# Side-chain changes at a nanobody interface with a phage protein

An aspartate on one of the target's helices stands out at this site, its negatively charged side chain lying among leucine, isoleucine, valine and threonine residues. The target is a coil-containing protein from an unclassified member of the Caudoviricetes, and the sequence may represent a single domain. The binder is a 113-residue nanobody. All structures here are computed, and each effect reflects a model's assessment of the interface, not a measurement.

Target sequence: MSNQNIKNSLMGTQEGFNLAKDILLRFEDGNRTCEGIKTFTHNNQNRIKLKRLIYNPSEWIFEWLWDFKFIEPIYKNKVPQTRTAFRMTTDIDEAVTRLTYLTTKTGLTP

Starting nanobody: DVQLQASGGGSVQAGGSLRLSCVASQNVSDFQWMGWYRQVPGSQRERVALIIDDKIKYAGSVEGRFTISRDNAKNSIYLQMNNLKPEDSAVYYCRAGNVGPYWGQGTQVTVSS

Predicted starting complex, target first:
């Protein structure tokens, strides 16, 4: 809850949008975990500057993608953790179209 | 309104080549993704090739034989299809998107044994 404004601010930036696309593209080769995505983005030094802060936003973008139903946990009988496997809810072309629409046209309401 | 028109289909013998073209009514650089899809009657459409941010993905059945490309000056994307097989026979469609998806009209490809 307290992080929702930061997640929305990230997704309003080109860098946040691009990182979200990169994360979604990782799912083209299989299911992913938050921990795996964090490791991928850390090794690639994906950092975003927001109001003089530099941080690795991958966990927050992963959560934003989950909040907006781009991804979902494969097994829904437990509270998801960082090693819970997720899958995309749609094909990548549909996901990128919807991502573009949400971040440019309608504001960031799930 | 974005319009996409696919062309270049035809009949060819197995082992042959065809090049499909898709012309867009806007700059192709404005799309977030572009791709080629195909459909055999009675089946769902299959994604054949996709470009997102200069990353290219192919269906496993066409990798090594098909090449997607774009030419921004001509507002076009292409599918070069080499070493064609009878199972490649289908109606081919181009598709692209930004805030909404757009479809082109199909072009028939027929590969004879």
């Amino acid at each position: 809850m307290s992080n929702q404004n930061i997640k929305n601010s990230l997704m309003g930036t080109q860098e946040g949008f691009n990182l979200a696309k990169d994360i979604l593209l990782r799912f083209e080769d299989g299911n992913r975990t938050c921990e795996g995505i964090k490791t991928f983005t850390h090794n690639n030094q994906n950092r975003i500057k927001l109001k003089r802060l530099i941080y690795n936003p991958s966990e927050w973008i992963f959560e934003w993608l989950w909040d907006f139903k781009f991804i979902e946990p494969i097994y829904k009988n437990k509270v998801p953790q960082t090693r819970t496997a997720f899958r995309m809810t749609t094909d990548i072309d549909e996901a990128v179209t919807r991502l573009t629409y949400l971040t440019t046209k309608t504001g960031l309401t799930p | 309104d974005v319009q996409l028109q696919a062309s270049g289909g035809g009949s060819v013998q197995a082992g042959g080549s065809l090049r499909l073209s898709c012309v867009a009514s806007q700059n192709v650089s404005d799309f977030q993704w572009m791709g080629w899809y195909r459909q055999v009657p009675g089946s769902q459409r299959e994604r054949v090739a996709l470009i997102i941010d200069d990353k290219i993905k192919y269906a496993g059945s066409v990798e090594g034989r098909f090449t997607i490309s774009r030419d921004n000056a001509k507002n076009s994307i292409y599918l070069q299809m080499n070493n064609l097989k009878p199972e490649d026979s289908a109606v081919y469609y181009c598709r692209a998107g930004n805030v909404g998806p757009y479809w082109g009209q199909g072009t028939q490809v027929t590969v004879s044994s």

Numbering is sequential along each chain and follows no antibody scheme. The aspartate is the target's Asp93, which in the starting model meets the binder's Trp33, Tyr37 and Arg95. The largely helical site also includes the target's Phe17, Lys21, Leu25, Glu28, Ile92, Val96, Thr97, Thr100 and Tyr101. Each candidate alters the current lead, initially the starting nanobody, and is compared with it.

## 1. R95W and G100M

Together, R95W and G100M in CDR3 are predicted to diminish binding greatly. The binder's Arg95 forms a salt bridge with the target's Asp93, whereas its Gly100 only grazes the target's Thr97. The candidate cannot be placed reliably. Losing the charge pair is a plausible cause, but the added bulk at either position may also contribute.

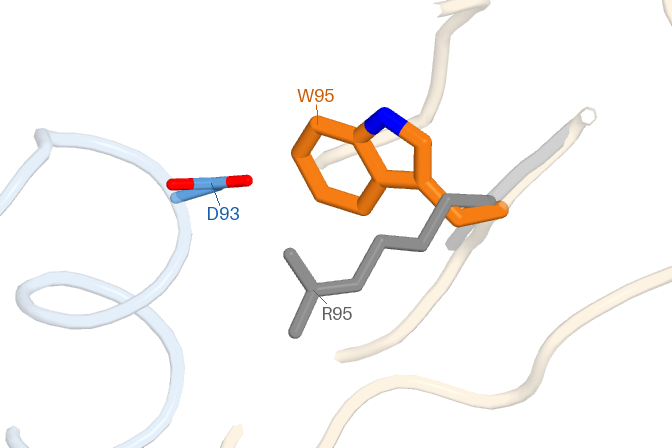
R95W near the target's Asp93, overlaid on the earlier pose, with the old side chain gray, the new one orange and target residues blue. Throughout, dashed lines are the polar contacts of just the one model drawn; the description keeps to bonds found in a majority of the models.

## 2. V99E

With V99E, the nanobody underperforms in silico. Val99 in CDR3 rests against the target's Thr100, Tyr101 and Lys105. Glutamate might seem a natural partner for that lysine, but no dependable binding arrangement emerges. A longer, charged side chain may suit the threonine and tyrosine surface poorly.

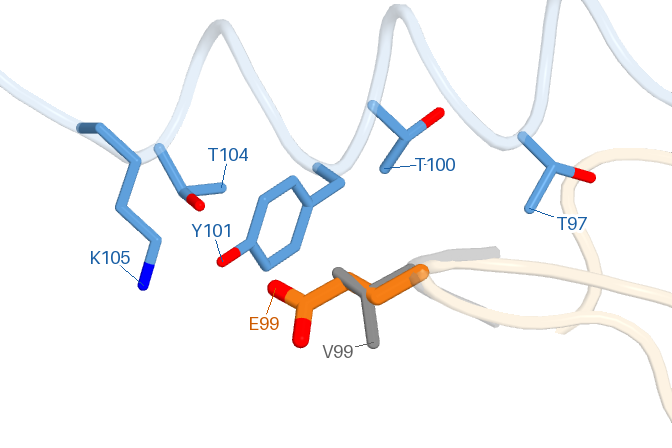
V99E with the target's Thr100, Tyr101 and Lys105.

## 3. W33Y

The CDR1 change W33Y is predicted to diminish binding sharply. The binder's Trp33 lies against the target's Asp93 and Val96, and hydrogen-bonds to the Asp93 backbone and to Thr97. The tyrosine candidate's position is uncertain. Although tyrosine is aromatic and can donate a hydrogen bond, it probably cannot reproduce the breadth and geometry of the indole ring.

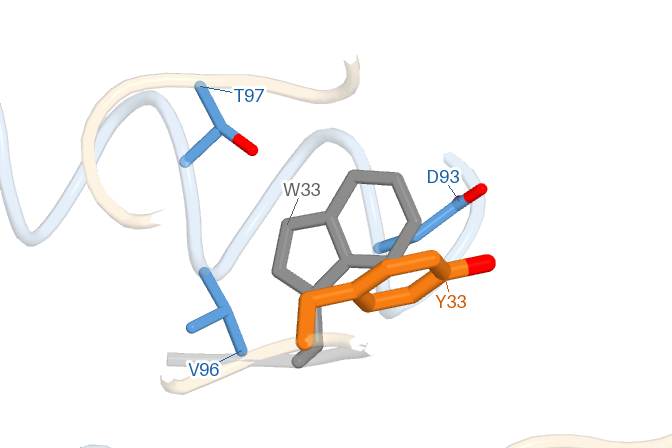
W33Y overlaid on the earlier pose, near the target's Asp93, Val96 and Thr97.

## 4. K57S

Introducing K57S in CDR2 gives a candidate that underperforms badly in silico. The binder's Lys57 forms a salt bridge with the target's Asp29, and the serine version has no trustworthy placement. Serine gives up both the charge and the long hydrocarbon stem, so either loss could matter.

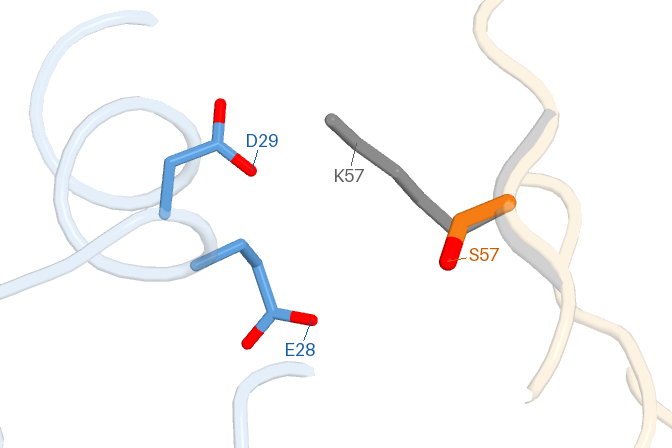
K57S overlaid on the earlier pose, beside the target's Glu28 and Asp29.

## 5. V99T

V99T is predicted to boost binding. Threonine keeps the CDR3 contacts with the target's Thr100 and Tyr101, while the one with Lys105 drops away. It has nearly the shape of valine, with a hydroxyl in place of a methyl group. That may suit a partly polar surface, although no new hydrogen bond appears to explain the gain. This candidate becomes the current lead.

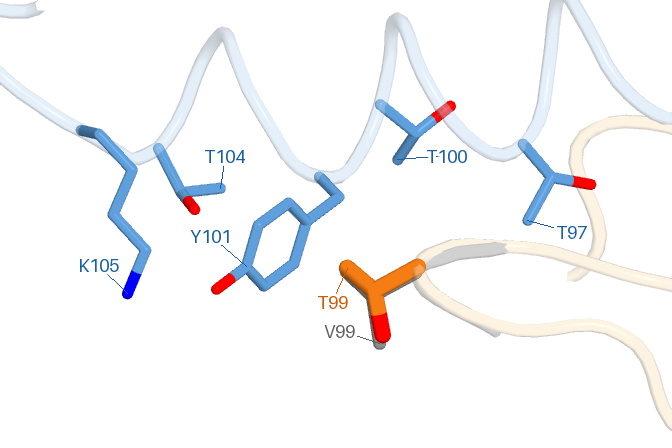
V99T with the target's Thr100, Tyr101 and Lys105.

## 6. W33F

A candidate carrying W33F underperforms by a wide margin in silico. The CDR1 tryptophan's contacts with the target's Asp93, Val96 and Thr97 give way to an unresolved binding mode. Phenylalanine is smaller and has no side-chain hydrogen-bond donor. Taken with the tyrosine result, this suggests that an aromatic ring alone is insufficient.

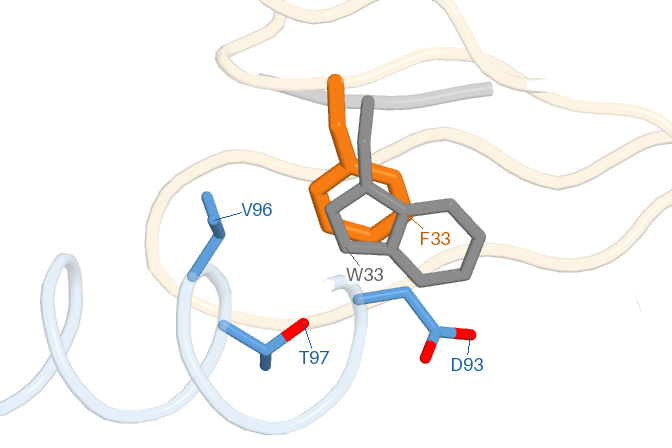
W33F beside the target's Asp93, Val96 and Thr97.

## 7. K57I and G100E

Combining K57I in CDR2 with G100E in CDR3 is predicted to boost binding. In the current lead, the binder's Lys57 now only brushes the target's Glu28 and Asp29, whereas isoleucine settles against Glu28. The binder's Glu100, like the glycine before it, scarcely reaches the target's Thr97. Elsewhere, the target's Asp93 gains a salt bridge with the binder's Arg47 and a contact with its Leu50.

Isoleucine may supply nonpolar contact that serine could not, but the gain cannot be assigned to either change alone. Both are carried forward in the new lead.

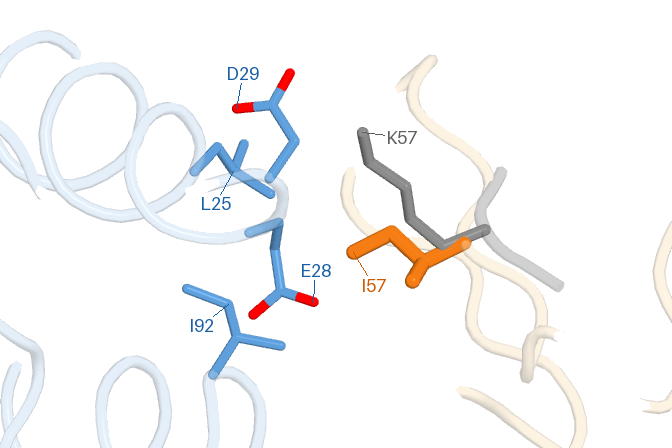
K57I with the target's Leu25, Glu28, Asp29 and Ile92.

## 8. S29L

Predicted binding is essentially unchanged by S29L. Neither serine nor leucine at this CDR1 position makes a persistent contact with the target, so the added hydrophobic surface apparently has nothing to engage. The current lead keeps serine.

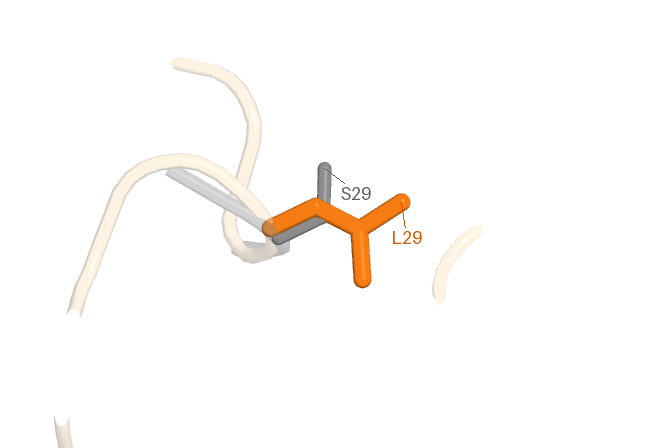
S29L, with no target residue close enough to be drawn.

## 9. I52R and N98Q

The pair I52R and N98Q underperforms severely in silico. Ile52 in CDR2 nestles against the target's Leu25 and Ile92, while Asn98 in CDR3 skims its Val96, Thr97 and Thr100. The model cannot settle on a placement for the candidate. Arginine would bring charge onto a hydrophobic patch near the target's Lys21, a likely penalty, though the glutamine's share is unknown.

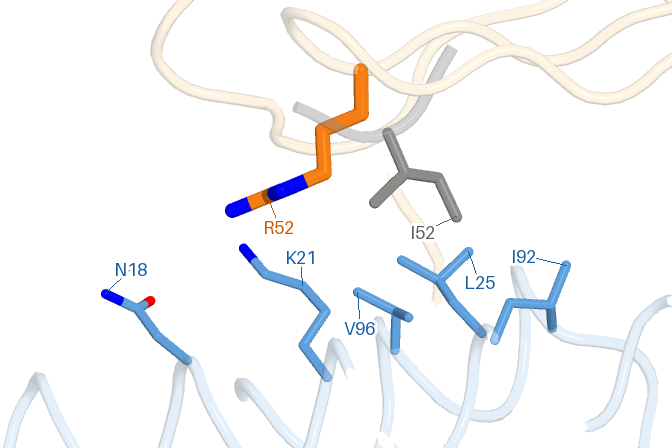
I52R overlaid on the earlier pose, near the target's Lys21, Leu25 and Ile92.

## 10. D53G and I57K

Making D53G and I57K in CDR2 is predicted to diminish binding substantially. The binder's Asp53 forms a salt bridge with the target's Lys21, and its Ile57 leans on the target's Glu28. No reliable complex is obtained. Since earlier leads accommodate lysine at position 57, suspicion falls on the glycine, which removes a charge and may loosen the loop. Neither change is isolated here.

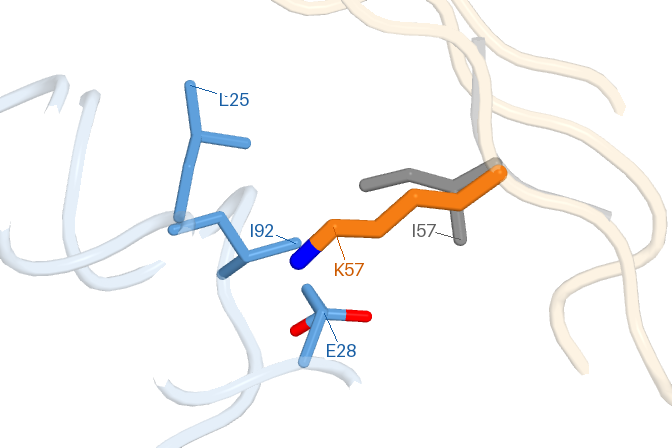
I57K overlaid on the earlier pose, beside the target's Leu25, Glu28 and Ile92.

## 11. I52W and R95N

With I52W in CDR2 and R95N in CDR3, the nanobody underperforms markedly in silico. The original residues cover the target's Leu25 and Ile92 and pair with its Asp93, respectively. The candidate's orientation is unclear. Tryptophan may be too bulky for the patch, and the short, neutral asparagine cannot form a salt bridge, so either could be responsible.

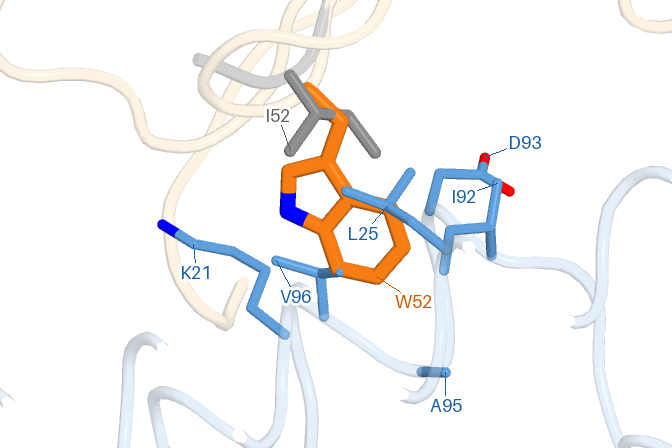
I52W overlaid on the earlier pose, among the target's Lys21, Leu25, Ile92 and Val96.

## 12. I52T and D53N

The neighboring CDR2 changes I52T and D53N are predicted to diminish binding greatly. Threonine offers less nonpolar surface to the target's Leu25 and Ile92, and asparagine lacks the charge that pairs with its Lys21. Both roughly preserve shape, yet the candidate has no credible docking position. Hydrophobicity, charge or both therefore seem to matter here.

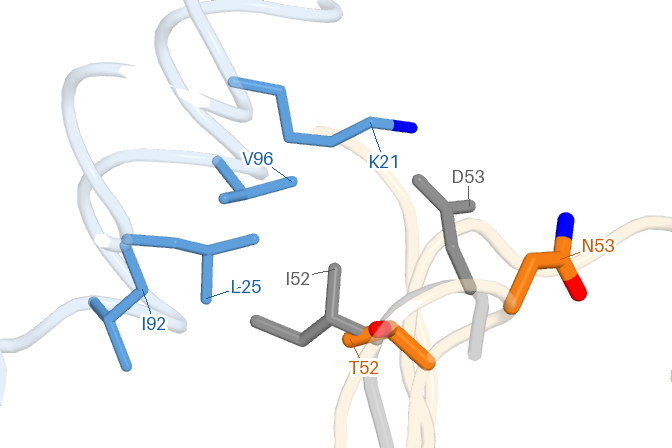
I52T and D53N overlaid on the earlier pose, near the target's Lys21, Leu25 and Ile92.

## 13. L50I

The L50I candidate performs about as well as the current lead in silico. Both side chains at this CDR2 position rest against the target's Asp93. They share size and hydrophobicity, and the difference in branching appears to be tolerated. Leucine is retained.

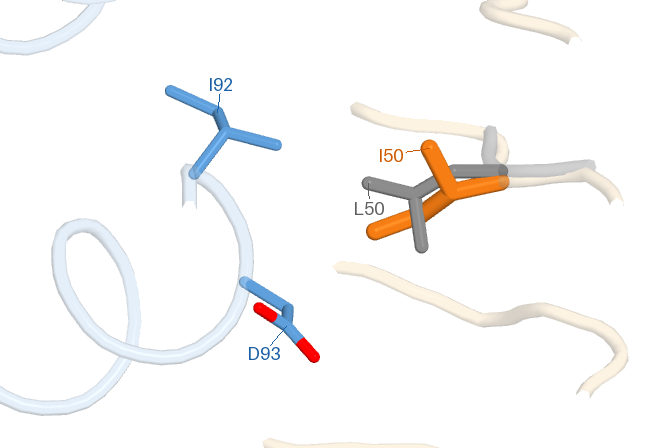
L50I with the target's Ile92 and Asp93.

## 14. D53E and T99L

A large drop in predicted binding follows D53E in CDR2 combined with T99L in CDR3. In the lead, these positions engage the target's Lys21 and its Thr100 and Tyr101, respectively, but the candidate cannot be positioned with confidence. Glutamate keeps the charge while extending its reach, and leucine is bulkier than threonine or valine. Either may overfill its space.

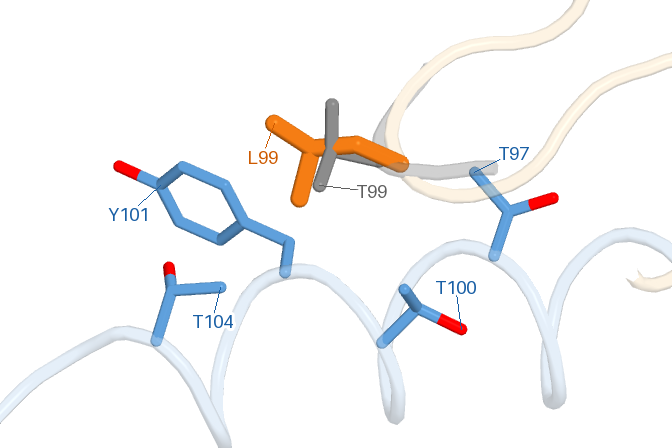
T99L overlaid on the earlier pose, near the target's Thr100 and Tyr101.

## 15. I52H and D53E

When I52H accompanies D53E, the candidate underperforms heavily in silico. The CDR2 contacts with the target's Leu25, Ile92 and Lys21 have no dependable counterpart in the new model. Histidine puts a polar ring where an aliphatic group sits, and glutamate may misplace the charge. Both candidates containing D53E carry a second change, so its own effect remains unresolved.

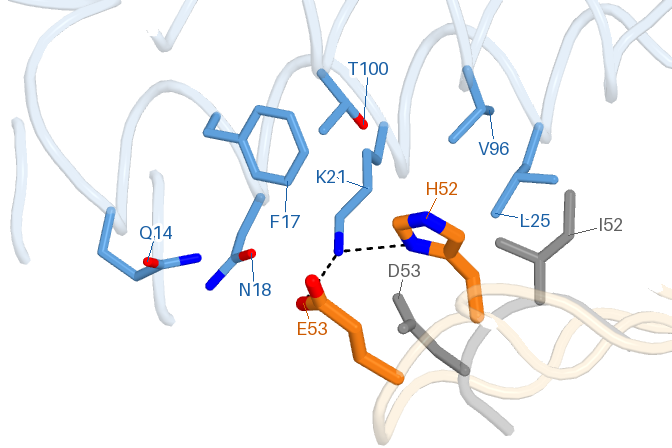
I52H and D53E with the target's Phe17, Lys21, Leu25 and Val96.

## 16. W33F

Made in the current lead, which now carries Ile57 and Glu100, W33F is predicted to diminish binding. Phenylalanine still touches the target's Asp93, but loses tryptophan's contact with Val96 and its hydrogen bonds to the Asp93 backbone and Thr97. The binder's Gln32 picks up contact with Val96, while its Arg47 loses the salt bridge to Asp93. The drop is milder than before, but again suggests that the indole helps organize the surrounding interface.

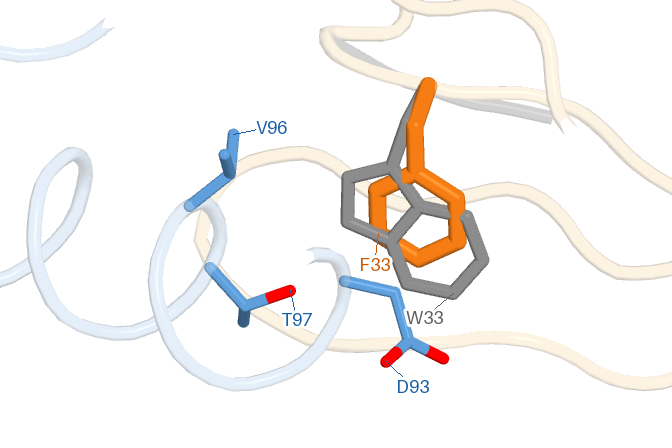
W33F near the target's Asp93, Val96 and Thr97.

## 17. L50Y

L50Y underperforms dramatically in silico. The CDR2 leucine sits against the target's Asp93, and with tyrosine the binding mode becomes uncertain. Given that isoleucine is tolerated, the likeliest explanation is that a large, rigid ring crowds this closely surrounded aspartate.

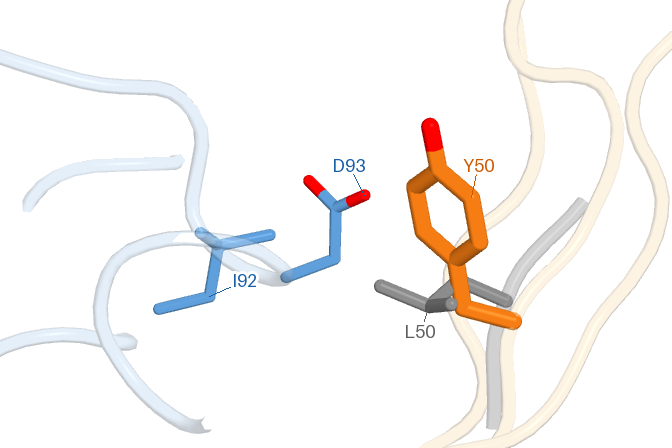
L50Y beside the target's Ile92 and Asp93.

## 18. Q32F

The change Q32F is predicted to diminish binding steeply. Gln32 in CDR1 lies against the target's Phe17 and Thr100 and hydrogen-bonds to its Lys21. Phenylalanine could in principle stack with Phe17, but no convincing complex results. The loss of the amide's hydrogen bond, or the bulk of the ring, may outweigh any such benefit.

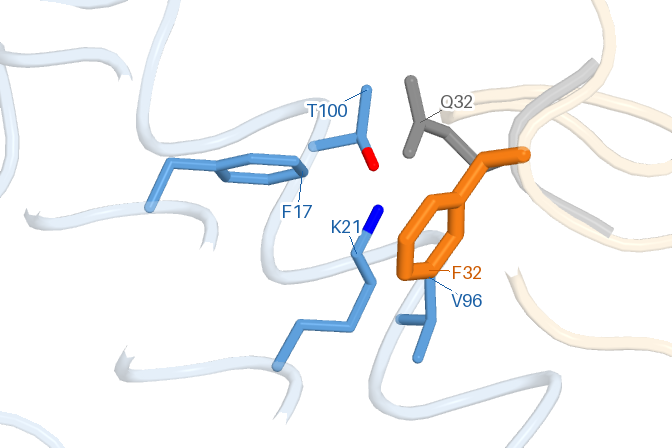
Q32F overlaid on the earlier pose, near the target's Phe17, Lys21 and Thr100.

## 19. P101S

With P101S, the candidate outperforms the current lead in silico. Proline and serine at this CDR3 position both make only glancing contact with the target's Thr97, so the contacts do not explain the gain. Removing proline's backbone constraint might let the loop settle more favorably. The change is carried forward.

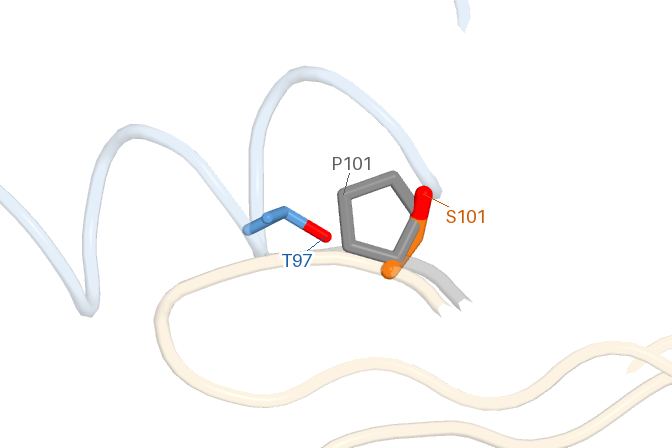
P101S near the target's Thr97.

## The resulting design

The best design overall carries K57I, V99T, G100E and P101S. It far outperforms the starting nanobody in silico, although its modelled interface is only moderately confident. Most original contacts persist, with the binder's Ile52 now lying against the target's Lys21 and Ile92, and its Lys55 still covering the target's Leu25.

Final nanobody: DVQLQASGGGSVQAGGSLRLSCVASQNVSDFQWMGWYRQVPGSQRERVALIIDDKIIYAGSVEGRFTISRDNAKNSIYLQMNNLKPEDSAVYYCRAGNTESYWGQGTQVTVSS

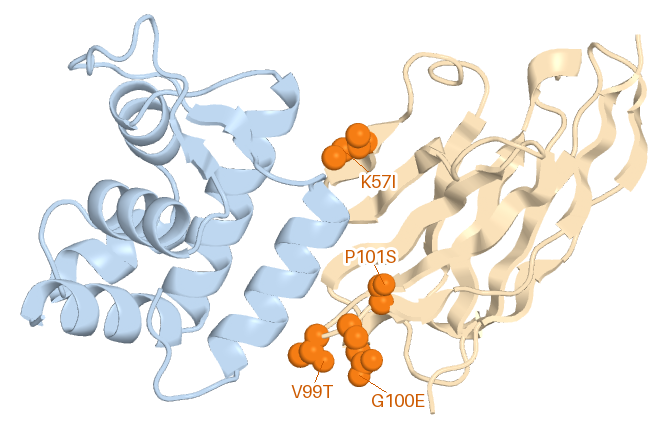
The final complex, with the target pale blue, the binder pale orange and side chains that differ from the start shown as orange spheres.

## What the target asks of a binder

The predictions favor a binder that surrounds the target's Asp93. Tryptophan at binder position 33 supplies packing and hydrogen bonds, Arg47 and Arg95 supply positive charge, and Tyr37 adds a hydrogen bond. A medium-sized aliphatic residue, leucine or isoleucine, fits at position 50. Of these, the preference for tryptophan is best supported: Arg95 is only altered alongside other changes, and the framework residues Tyr37 and Arg47 are untested.

Around the target's Lys21, the models favor the binder's Gln32 and Asp53, with Ile52 covering the adjoining hydrophobic surface, though the evidence for positions 52 and 53 comes entirely from paired changes. Against the target's Thr100 and Tyr101, they favor a small, branched residue at binder position 99, preferably threonine. Serine is preferred to proline at binder position 101, and the binder's Ile57 and Glu100 are supported as a pair.

The predictions disfavor smaller aromatics at binder position 33, phenylalanine at 32, tyrosine at 50, serine at 57 and glutamate at 99. More tentatively, they argue against removing the charge at 53 or 95, or placing a polar or bulky side chain at 52.